Student: The target is pyridoxine/pyridoxamine 5'-phosphate oxidase from a Mycobacterium species: MKKADNEHLARMRVEYGSVEKDGSADLDVDWLADGWVALLRRWLADAEAAGIAEPNAIVLGTVDAGGRPVTRTVLCKSVDDTGITFFTNYGSAKGEDLASTPYASATFPWFALGRQVHVRGPVTKVSAEETADYWSKRPRGSQLGAWASQQSRPIASRAELLDQLAEVTERFADHDTVPVPPDWGGYRITAEVVEFWQGRESRVHNRIRVHDGRIERLQP

The starting design is a 94-residue minibinder: GELSDEEKREKLLELLERLQARPEFYDQMDGGVFTEAQWAEIAEFVSELEALIEAGDFEEFKELFWVLNVFLEIIMGDPEYFADLEQRIEEILS

The two are predicted to dock like this:
Amino acid sequence: MKKADNEHLARMRVEYGSVEKDGSADLDVDWLADGWVALLRRWLADAEAAGIAEPNAIVLGTVDAGGRPVTRTVLCKSVDDTGITFFTNYGSAKGEDLASTPYASATFPWFALGRQVHVRGPVTKVSAEETADYWSKRPRGSQLGAWASQQSRPIASRAELLDQLAEVTERFADHDTVPVPPDWGGYRITAEVVEFWQGRESRVHNRIRVHDGRIERLQP
Amino acid sequence: GELSDEEKREKLLELLERLQARPEFYDQMDGGVFTEAQWAEIAEFVSELEALIEAGDFEEFKELFWVLNVFLEIIMGDPEYFADLEQRIEEILS
């Protein structure tokens, strides 16, 4: 991989499409006629059909205890009128941030399609039933891995990891189903603001925002 | 029908290439997510996984990939980030 210098970074840019260049239609408010959930689901399906490796990956923004923004990638596991969800250890850094400041932002970064979706709003934990339902869909190995993750100490080697996995495997050997770990579950971001973005040639990008039932076209 | 062994090899190699792209991303951000020792372990995991693919030892590949996945999830503090790769492996091998 080339080592980036600032001059190289300054020249890096992505060229986007247009009706004239590739026939793609312009995003406008009428695309939201069936609501933001319908459009987001359509764009998720488009990303999958286009071969984007992780269409449901989102860059999640939280605020730490010091009031500083922090980001990382997580996987969106549901989209509906109540918001979007992801699952994690509640004791993780992102979980501590959300306990302190229960508000998050999320971006679906579909660069190959010249598309982004931004969702932000208040965050709550999903119900225990919702967590259990999602957990039941995980393979047993993944469930055991989650238990090993919660028991983890700093791991310097594969041997230490294998010992932890063996302990967890033996602990649940006589269980038909592995229970949900006590600090594992889902968060929901209530969609207070949703914004759809489409990159266009000549940097006249289309931006549509949904807030409090209002649909507004925004300046680029 | 099941994929042939040759088709399984091709798809598992592609998946392993995608995984390798992820460690490079984290190494470039925030002063690197992985220590030198952790990078060495990841490289050994990948080498062993490639050998298992070539040998057609797909059940052993699944087991070793699961171990690597947990290793990465513990280090990164994100227990769900790699879960979709396990689903892809199960689809390929089903």
């Amino acid at each position: 991989m080339k080592k980036a210098d600032n001059e190289h970074l300054a020249r890096m840019r992505v060229e986007y499409g247009s009706v004239e260049k590739d026939g793609s239609a312009d995003l406008d408010v009428d695309w939201l006629a069936d609501g933001w959930v319908a459009l987001l689901r359509r764009w998720l399906a488009d990303a999958e059909a286009a071969g984007i490796a992780e269409p449901n990956a989102i860059v999640l923004g939280t605020v730490d205890a010091g009031g500083r923004p922090v980001t990382r990638t997580v996987l969106c596991k549901s989209v509906d009128d109540t918001g979007i969800t992801f699952f994690t250890n509640y004791g993780s850094a992102k979980g501590e941030d959300l306990a302190s400041t229960p508000y998050a932002s999320a971006t679906f970064p579909w660069f190959a399609l010249g598309r982004q979706v931004h969702v932000r709003g208040p965050v709550t934990k999903v119900s225990a039933e919702e967590t259990a339902d999602y957990w039941s869909k995980r393979p047993r190995g993944s469930q055991l891995g989650a238990w090993a993750s919660q028991q983890s100490r700093p791991i310097a080697s594969r041997a230490e990891l294998l010992d932890q996995l063996a302990e967890v495997t033996e602990r649940f050997a006589d269980h038909d189903t592995v229970p949900v770990p006590p600090d594992w579950g889902g968060y929901r971001i209530t969609a207070e603001v949703v914004e759809f973005w489409q990159g266009r040639e000549s940097r006249v990008h289309n931006r549509i925002r949904v807030h409090d039932g209002r649909i507004e076209r925004l300046q680029p | 029908g099941e994929l042939s062994d040759e088709e399984k090899r091709e798809k598992l190699l592609e998946l392993l290439e995608r995984l390798q792209a992820r460690p490079e991303f984290y190494d470039q951000m925030d002063g690197g997510v992985f220590t030198e020792a952790q990078w060495a372990e990841i490289a050994e995991f990948v080498s062993e996984l490639e050998a298992l693919i070539e040998a057609g030892d797909f059940e052993e590949f699944k087991e070793l990939f699961w171990v690597l996945n947990v290793f990465l999830e513990i280090i990164m503090g994100d227990p769900e980030y790699f879960a979709d790769l396990e689903q892809r492996i199960e689809e390929i091998l089903s």

How does it sit?

Tutor: However plausible they seem, all the structures and binding effects here are computed, not measured. The binder's fourth helix lays Trp66, Val67, Val70, Phe71 and Ile74 across a greasy target patch that includes Ile155, Leu161 and Leu165. Its third helix pairs Glu41 and Glu48 with target Arg158, and its fifth pairs Glu80 and Asp84 with target Arg138 and Lys77. Each mutant is compared with the parent, the best design so far.

Student: What comes of phenylalanine in place of the binder's Arg22, with tryptophan in place of Glu41?

Tutor: The mutant ranks about level, so the parent stays. Salt bridges to target Glu54 and Arg158 disappear, while Trp41 lies against target Ile155, Ala156 and Ser157. New packing may offset the lost charge pairs.

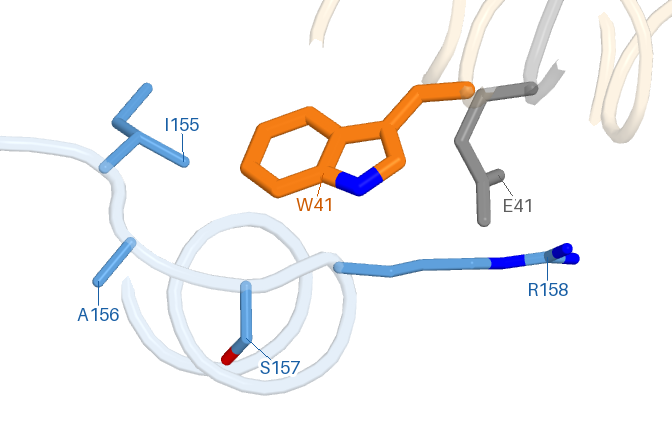
Tryptophan in place of Glu41 near target Ile155 and Arg158, with the old side chain gray, the new orange and the target blue. Each close-up shows one of several predicted models, with close polar atoms joined by dashes; the text follows the consensus of the predictions, so the two can differ.

Student: And phenylalanine in place of Trp66, with glutamate in place of Arg88?

Tutor: The pair is predicted to be tolerated, but isn't kept. Hydrogen bonds to the target backbone at Gly141 and Ala53 go and the binder shifts, though Phe66 still covers target Gly141 and Leu165.

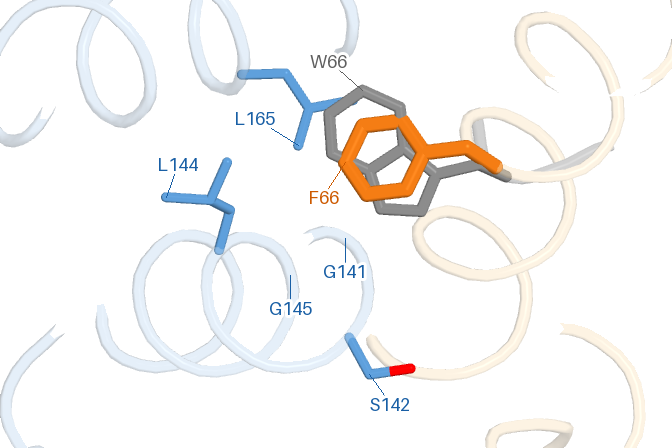
Phenylalanine in place of Trp66, with target Gly141 and Leu165.

Student: What about glutamate in place of both Leu13 and Gly77?

Tutor: This ranks higher and becomes the parent. In a binder loop, Gly77 only grazed the target, whereas Glu77 rests on target Ser92 and makes backbone-mediated hydrogen bonds with Thr88, Ala93 and Lys94. Binder position 13 has no lasting contact, so the loop is the likelier cause.

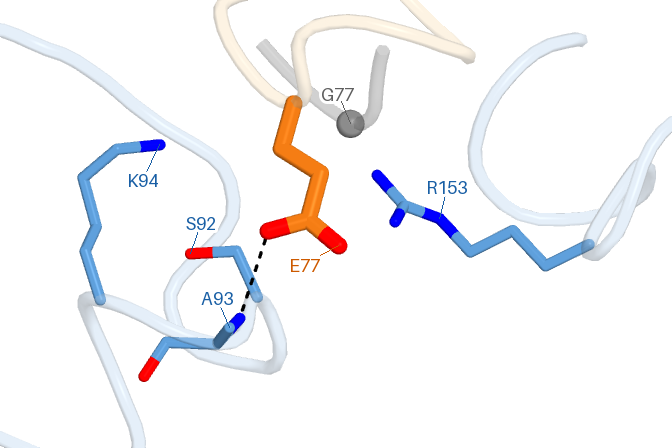
Glutamate in place of Gly77, with target Ser92, Ala93, Lys94 and Arg153.

Student: Lysine in place of Arg18, tryptophan in place of Pro79 and tyrosine in place of Glu86?

Tutor: The ranking hardly moves, and the parent stands. Lys18 lets go of target Ala53, and Trp79 loses proline's packing against target Thr88 and Trp184. The binder resettles with Tyr86 on target Pro139 and Gly141, perhaps compensating.

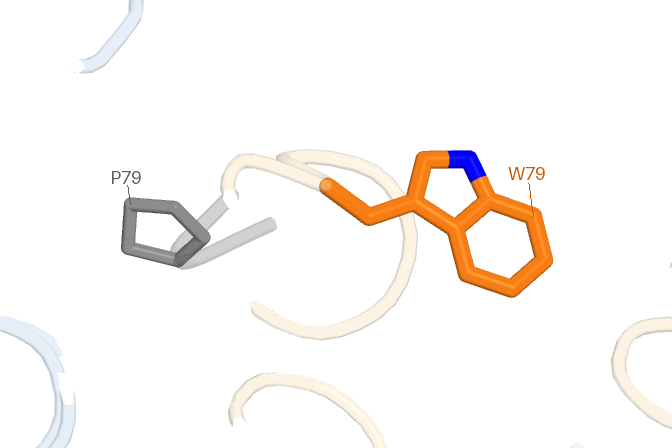
Tryptophan in place of Pro79, with the old binder overlaid on the new pose.

Student: How about methionine in place of Phe45, isoleucine in place of Val67 and serine in place of Pro79?

Tutor: Together they are predicted to stabilize the complex, and all carry forward. Met45 still leans on target Arg158, Ile67 keeps only target Leu162, and Ser79 makes little contact. The gain may lie elsewhere, since binder Gln38 and Glu41 now hydrogen-bond to the target backbone at Ile155 and Arg158.

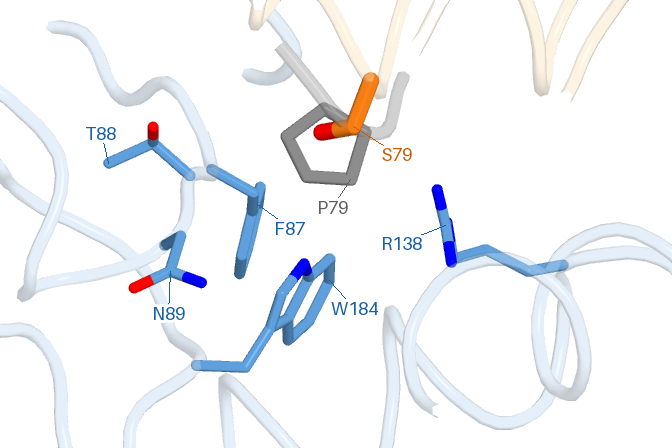
Serine in place of Pro79, with target Thr88, Arg138 and Trp184.

Student: Tyrosine in place of Phe71, with glutamine in place of Leu85?

Tutor: That ranks much the same and is set aside. Tyr71 holds target Ile155 and Leu161 but leaves Ala156 and Ser157. Neither residue at binder position 85 engages the target.

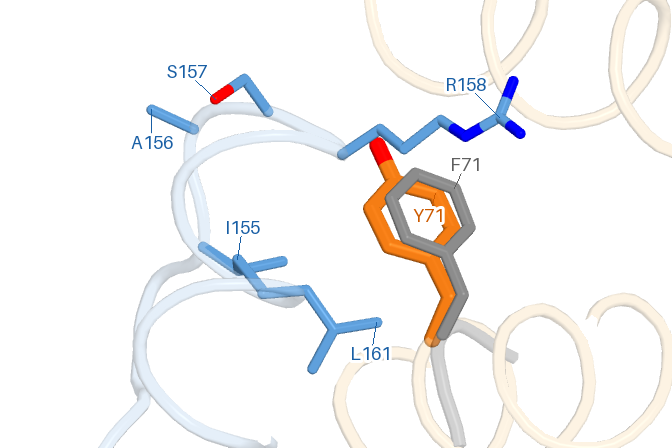
Tyrosine in place of Phe71, with target Ile155 and Leu161.

Student: Leucine in place of Glu86, with valine in place of Ile89?

Tutor: It ranks slightly higher, making a new parent. On the fifth helix, Leu86 reaches target Gly141 as well as Pro139, an uncharged spot that plausibly suits a nonpolar side chain. Binder Val89 has no steady partner, though it could help indirectly.

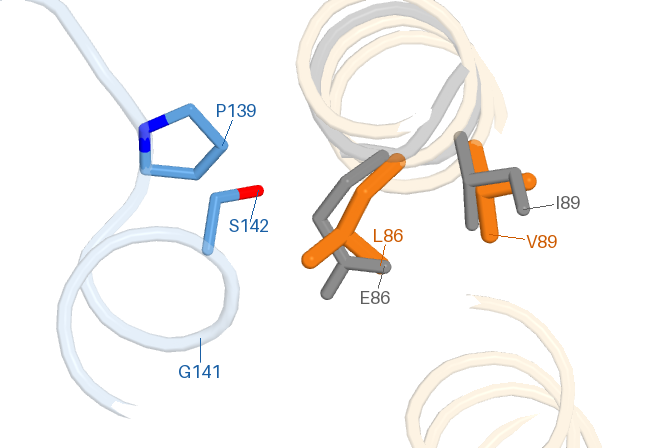
Leucine in place of Glu86 and valine in place of Ile89, with target Pro139 and Gly141.

Student: What of glycine in place of Glu60, tyrosine in place of Phe71 and leucine in place of Glu90?

Tutor: They are predicted to be tolerated, without displacing the parent. Tyr71 trades target Ala156 for Arg158, and binder Gln38 loses its hydrogen bond. The other swaps scarcely meet the target.

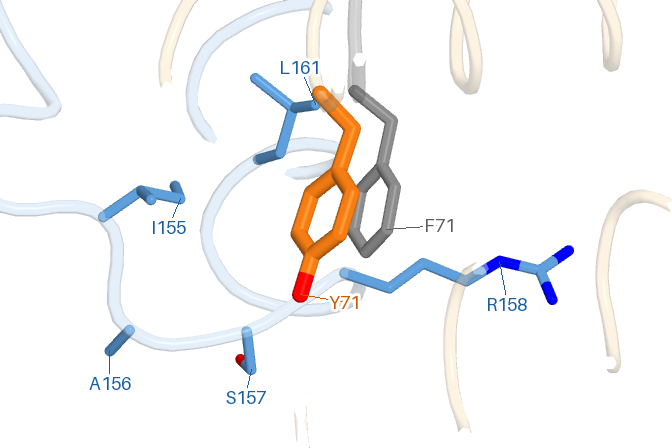
Tyrosine in place of Phe71, with target Ala156 and Arg158.

Student: And tyrosine in place of both Leu3 and Phe71?

Tutor: Again the rank is similar and the parent remains. Binder Tyr3 finds no partner, while Tyr71 makes the same trade, so its hydroxyl seems to add nothing useful.

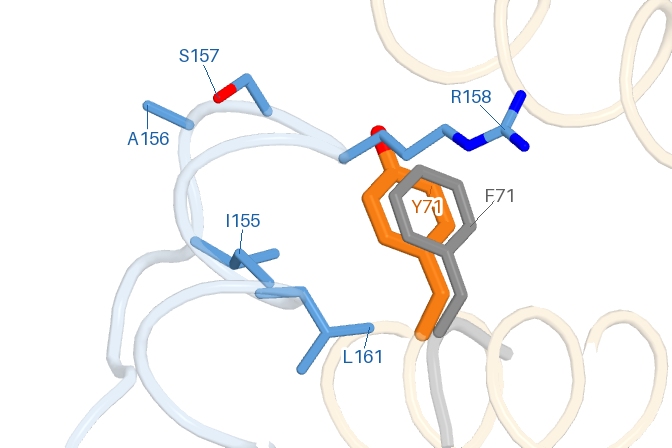
Tyrosine in place of Phe71, with target Ser157, Arg158 and Leu161.

Student: Leucine in place of Glu13, phenylalanine in place of Met45 and alanine in place of Ser79?

Tutor: This mutant ranks lower and is dropped. Contacts at the swapped sites change little and don't explain why. Binder Phe71 and Ile74 do lose some packing along target Ile155 to Ser157, suggesting an indirect effect.

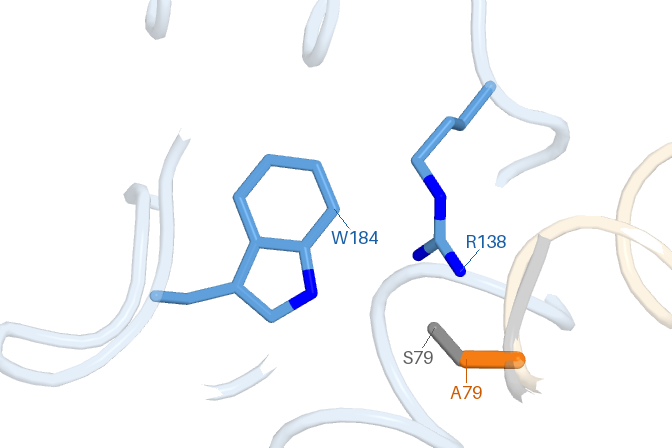
Alanine in place of Ser79, with target Arg138 and Trp184.

Student: Tyrosine in place of Phe71, with phenylalanine in place of Tyr81?

Tutor: The predicted effect is neutral, so neither is kept. Lacking the hydroxyl, Phe81 only brushes target Glu54, where tyrosine rested, while Tyr71 retains target Ile155 and Leu161.

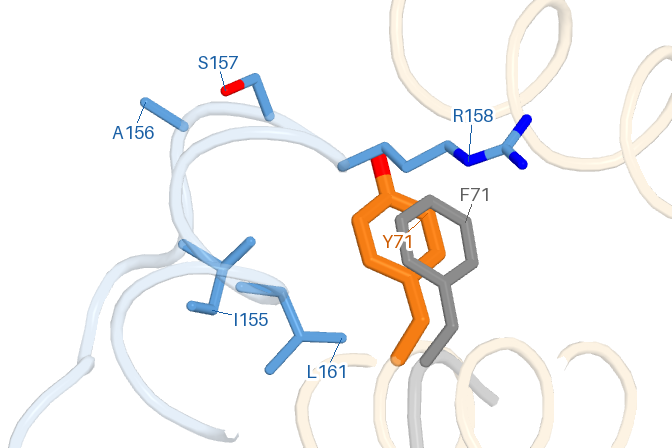
Tyrosine in place of Phe71, beside target Ile155 and Leu161.

Student: How do aspartate in place of Ser4, phenylalanine in place of Tyr81 and glutamate in place of Leu86 fare?

Tutor: They rank alongside the parent, which stays. Asp4 is out of contact, Phe81 again loosens from target Glu54, and Glu86 keeps target Pro139 but loses Gly141. Any advantage of leucine there looks small.

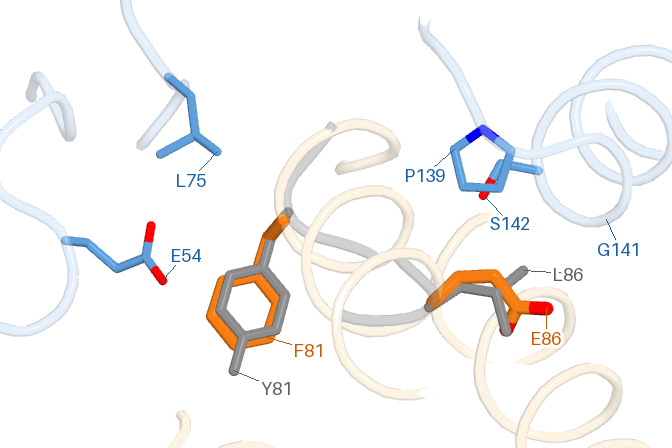
Glutamate in place of Leu86 and phenylalanine in place of Tyr81, with target Glu54, Leu75 and Pro139.

Student: Phenylalanine in place of Ile67, with leucine in place of Gln87?

Tutor: These swaps are predicted to destabilize the complex and are discarded. Leu87 stays on target Pro139. Phe67 spreads beyond target Leu162 to Arg158, Leu161 and Leu165, but binder Glu41, Trp66 and Phe71 each lose some packing. The larger ring may crowd its neighbors.

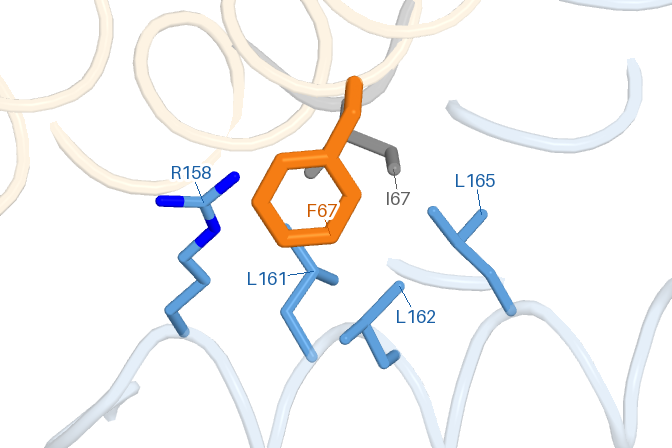
Phenylalanine in place of Ile67, with target Arg158, Leu161, Leu162 and Leu165.

Student: Glycine in place of Glu77, with glutamate in place of Leu86?

Tutor: The mutant ranks lower, so the parent holds. Binder Glu77 by now forms a salt bridge with target Arg153, which glycine cannot make. Glu86 again loses target Gly141, but that swap is tolerated in another mutant, which points toward the loop.

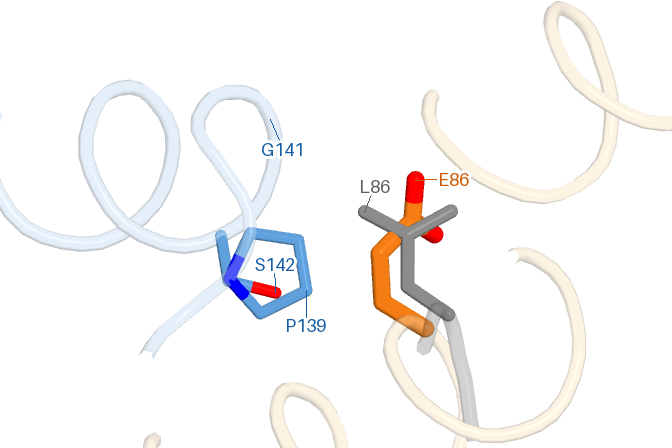
Glutamate in place of Leu86, with target Pro139, Gly141 and Ser142.

Student: What about aspartate in place of Gln38, with phenylalanine in place of Trp66?

Tutor: That is predicted to be severely damaging, and it isn't adopted. Asp38 loses glutamine's hold on target Ile155 and Ala156. Phe66 has no ring NH to donate to target Gly141, and also leaves Leu144. Because an earlier parent tolerates Phe66, position 38 or the combined loss may be responsible.

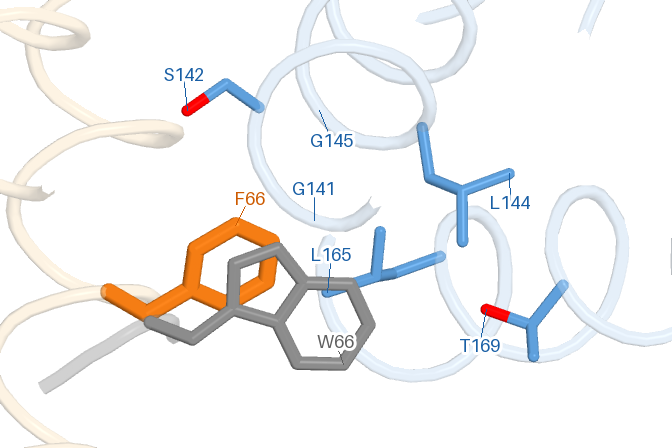
Phenylalanine in place of Trp66, with target Gly141, Leu144 and Leu165.

Student: And leucine in place of Gln38, with aspartate in place of Glu80?

Tutor: It ranks far lower, leaving the parent unchanged. Leu38 touches target Ala156 but loses the hydrogen bond, and binder Glu41 loosens from target Ser157 and Arg158. The shorter Asp80 keeps polar links to target Tyr134 and Arg138 and adds Lys77, but no longer reaches Leu75 or Phe87. Either swap could account for the fall.

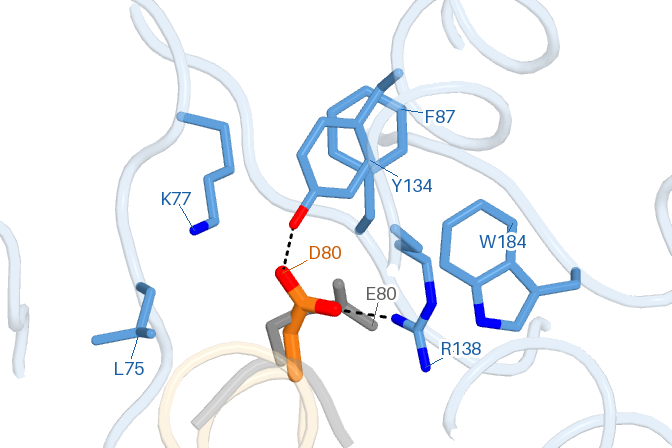
Aspartate in place of Glu80, with target Leu75, Lys77, Phe87, Tyr134 and Arg138.

Student: Which design leads overall?

Tutor: The one carrying Glu13, Met45, Ile67, Glu77, Ser79, Leu86 and Val89. It ranks far higher than the start, with moderate confidence in its predicted interface: GELSDEEKREKLEELLERLQARPEFYDQMDGGVFTEAQWAEIAEMVSELEALIEAGDFEEFKELFWILNVFLEIIMEDSEYFADLLQRVEEILS

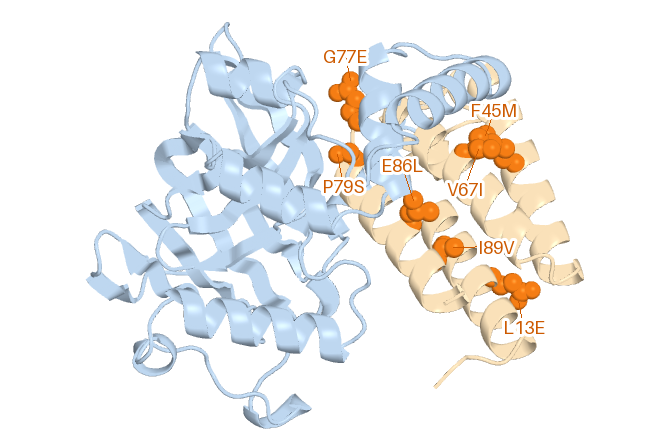
The final complex, with the target pale blue, the binder pale orange and side chains that differ from the start as orange spheres.

Student: So what does this target want from a binder?

Tutor: The predictions favor a nonpolar fourth-helix face against the target's leucine-rich patch, with aromatic rings at binder positions 66 and 71 and modest branched side chains at 67, 70 and 74. Around it, they favor acids facing positive charges: binder Glu41, Glu44 and Glu48 at target Arg158, Glu77 at target Arg153, Glu80 at target Arg138 and Asp84 at target Lys77. Glutamine appears to suit binder position 38, although some mutants lose its hydrogen bond without ranking lower, and any preference for leucine at 86 is slight.

The swaps to avoid, each judged only alongside others, are a bulky ring at 67, glycine at 77, and especially aspartate or leucine at 38 and a shorter acid at 80.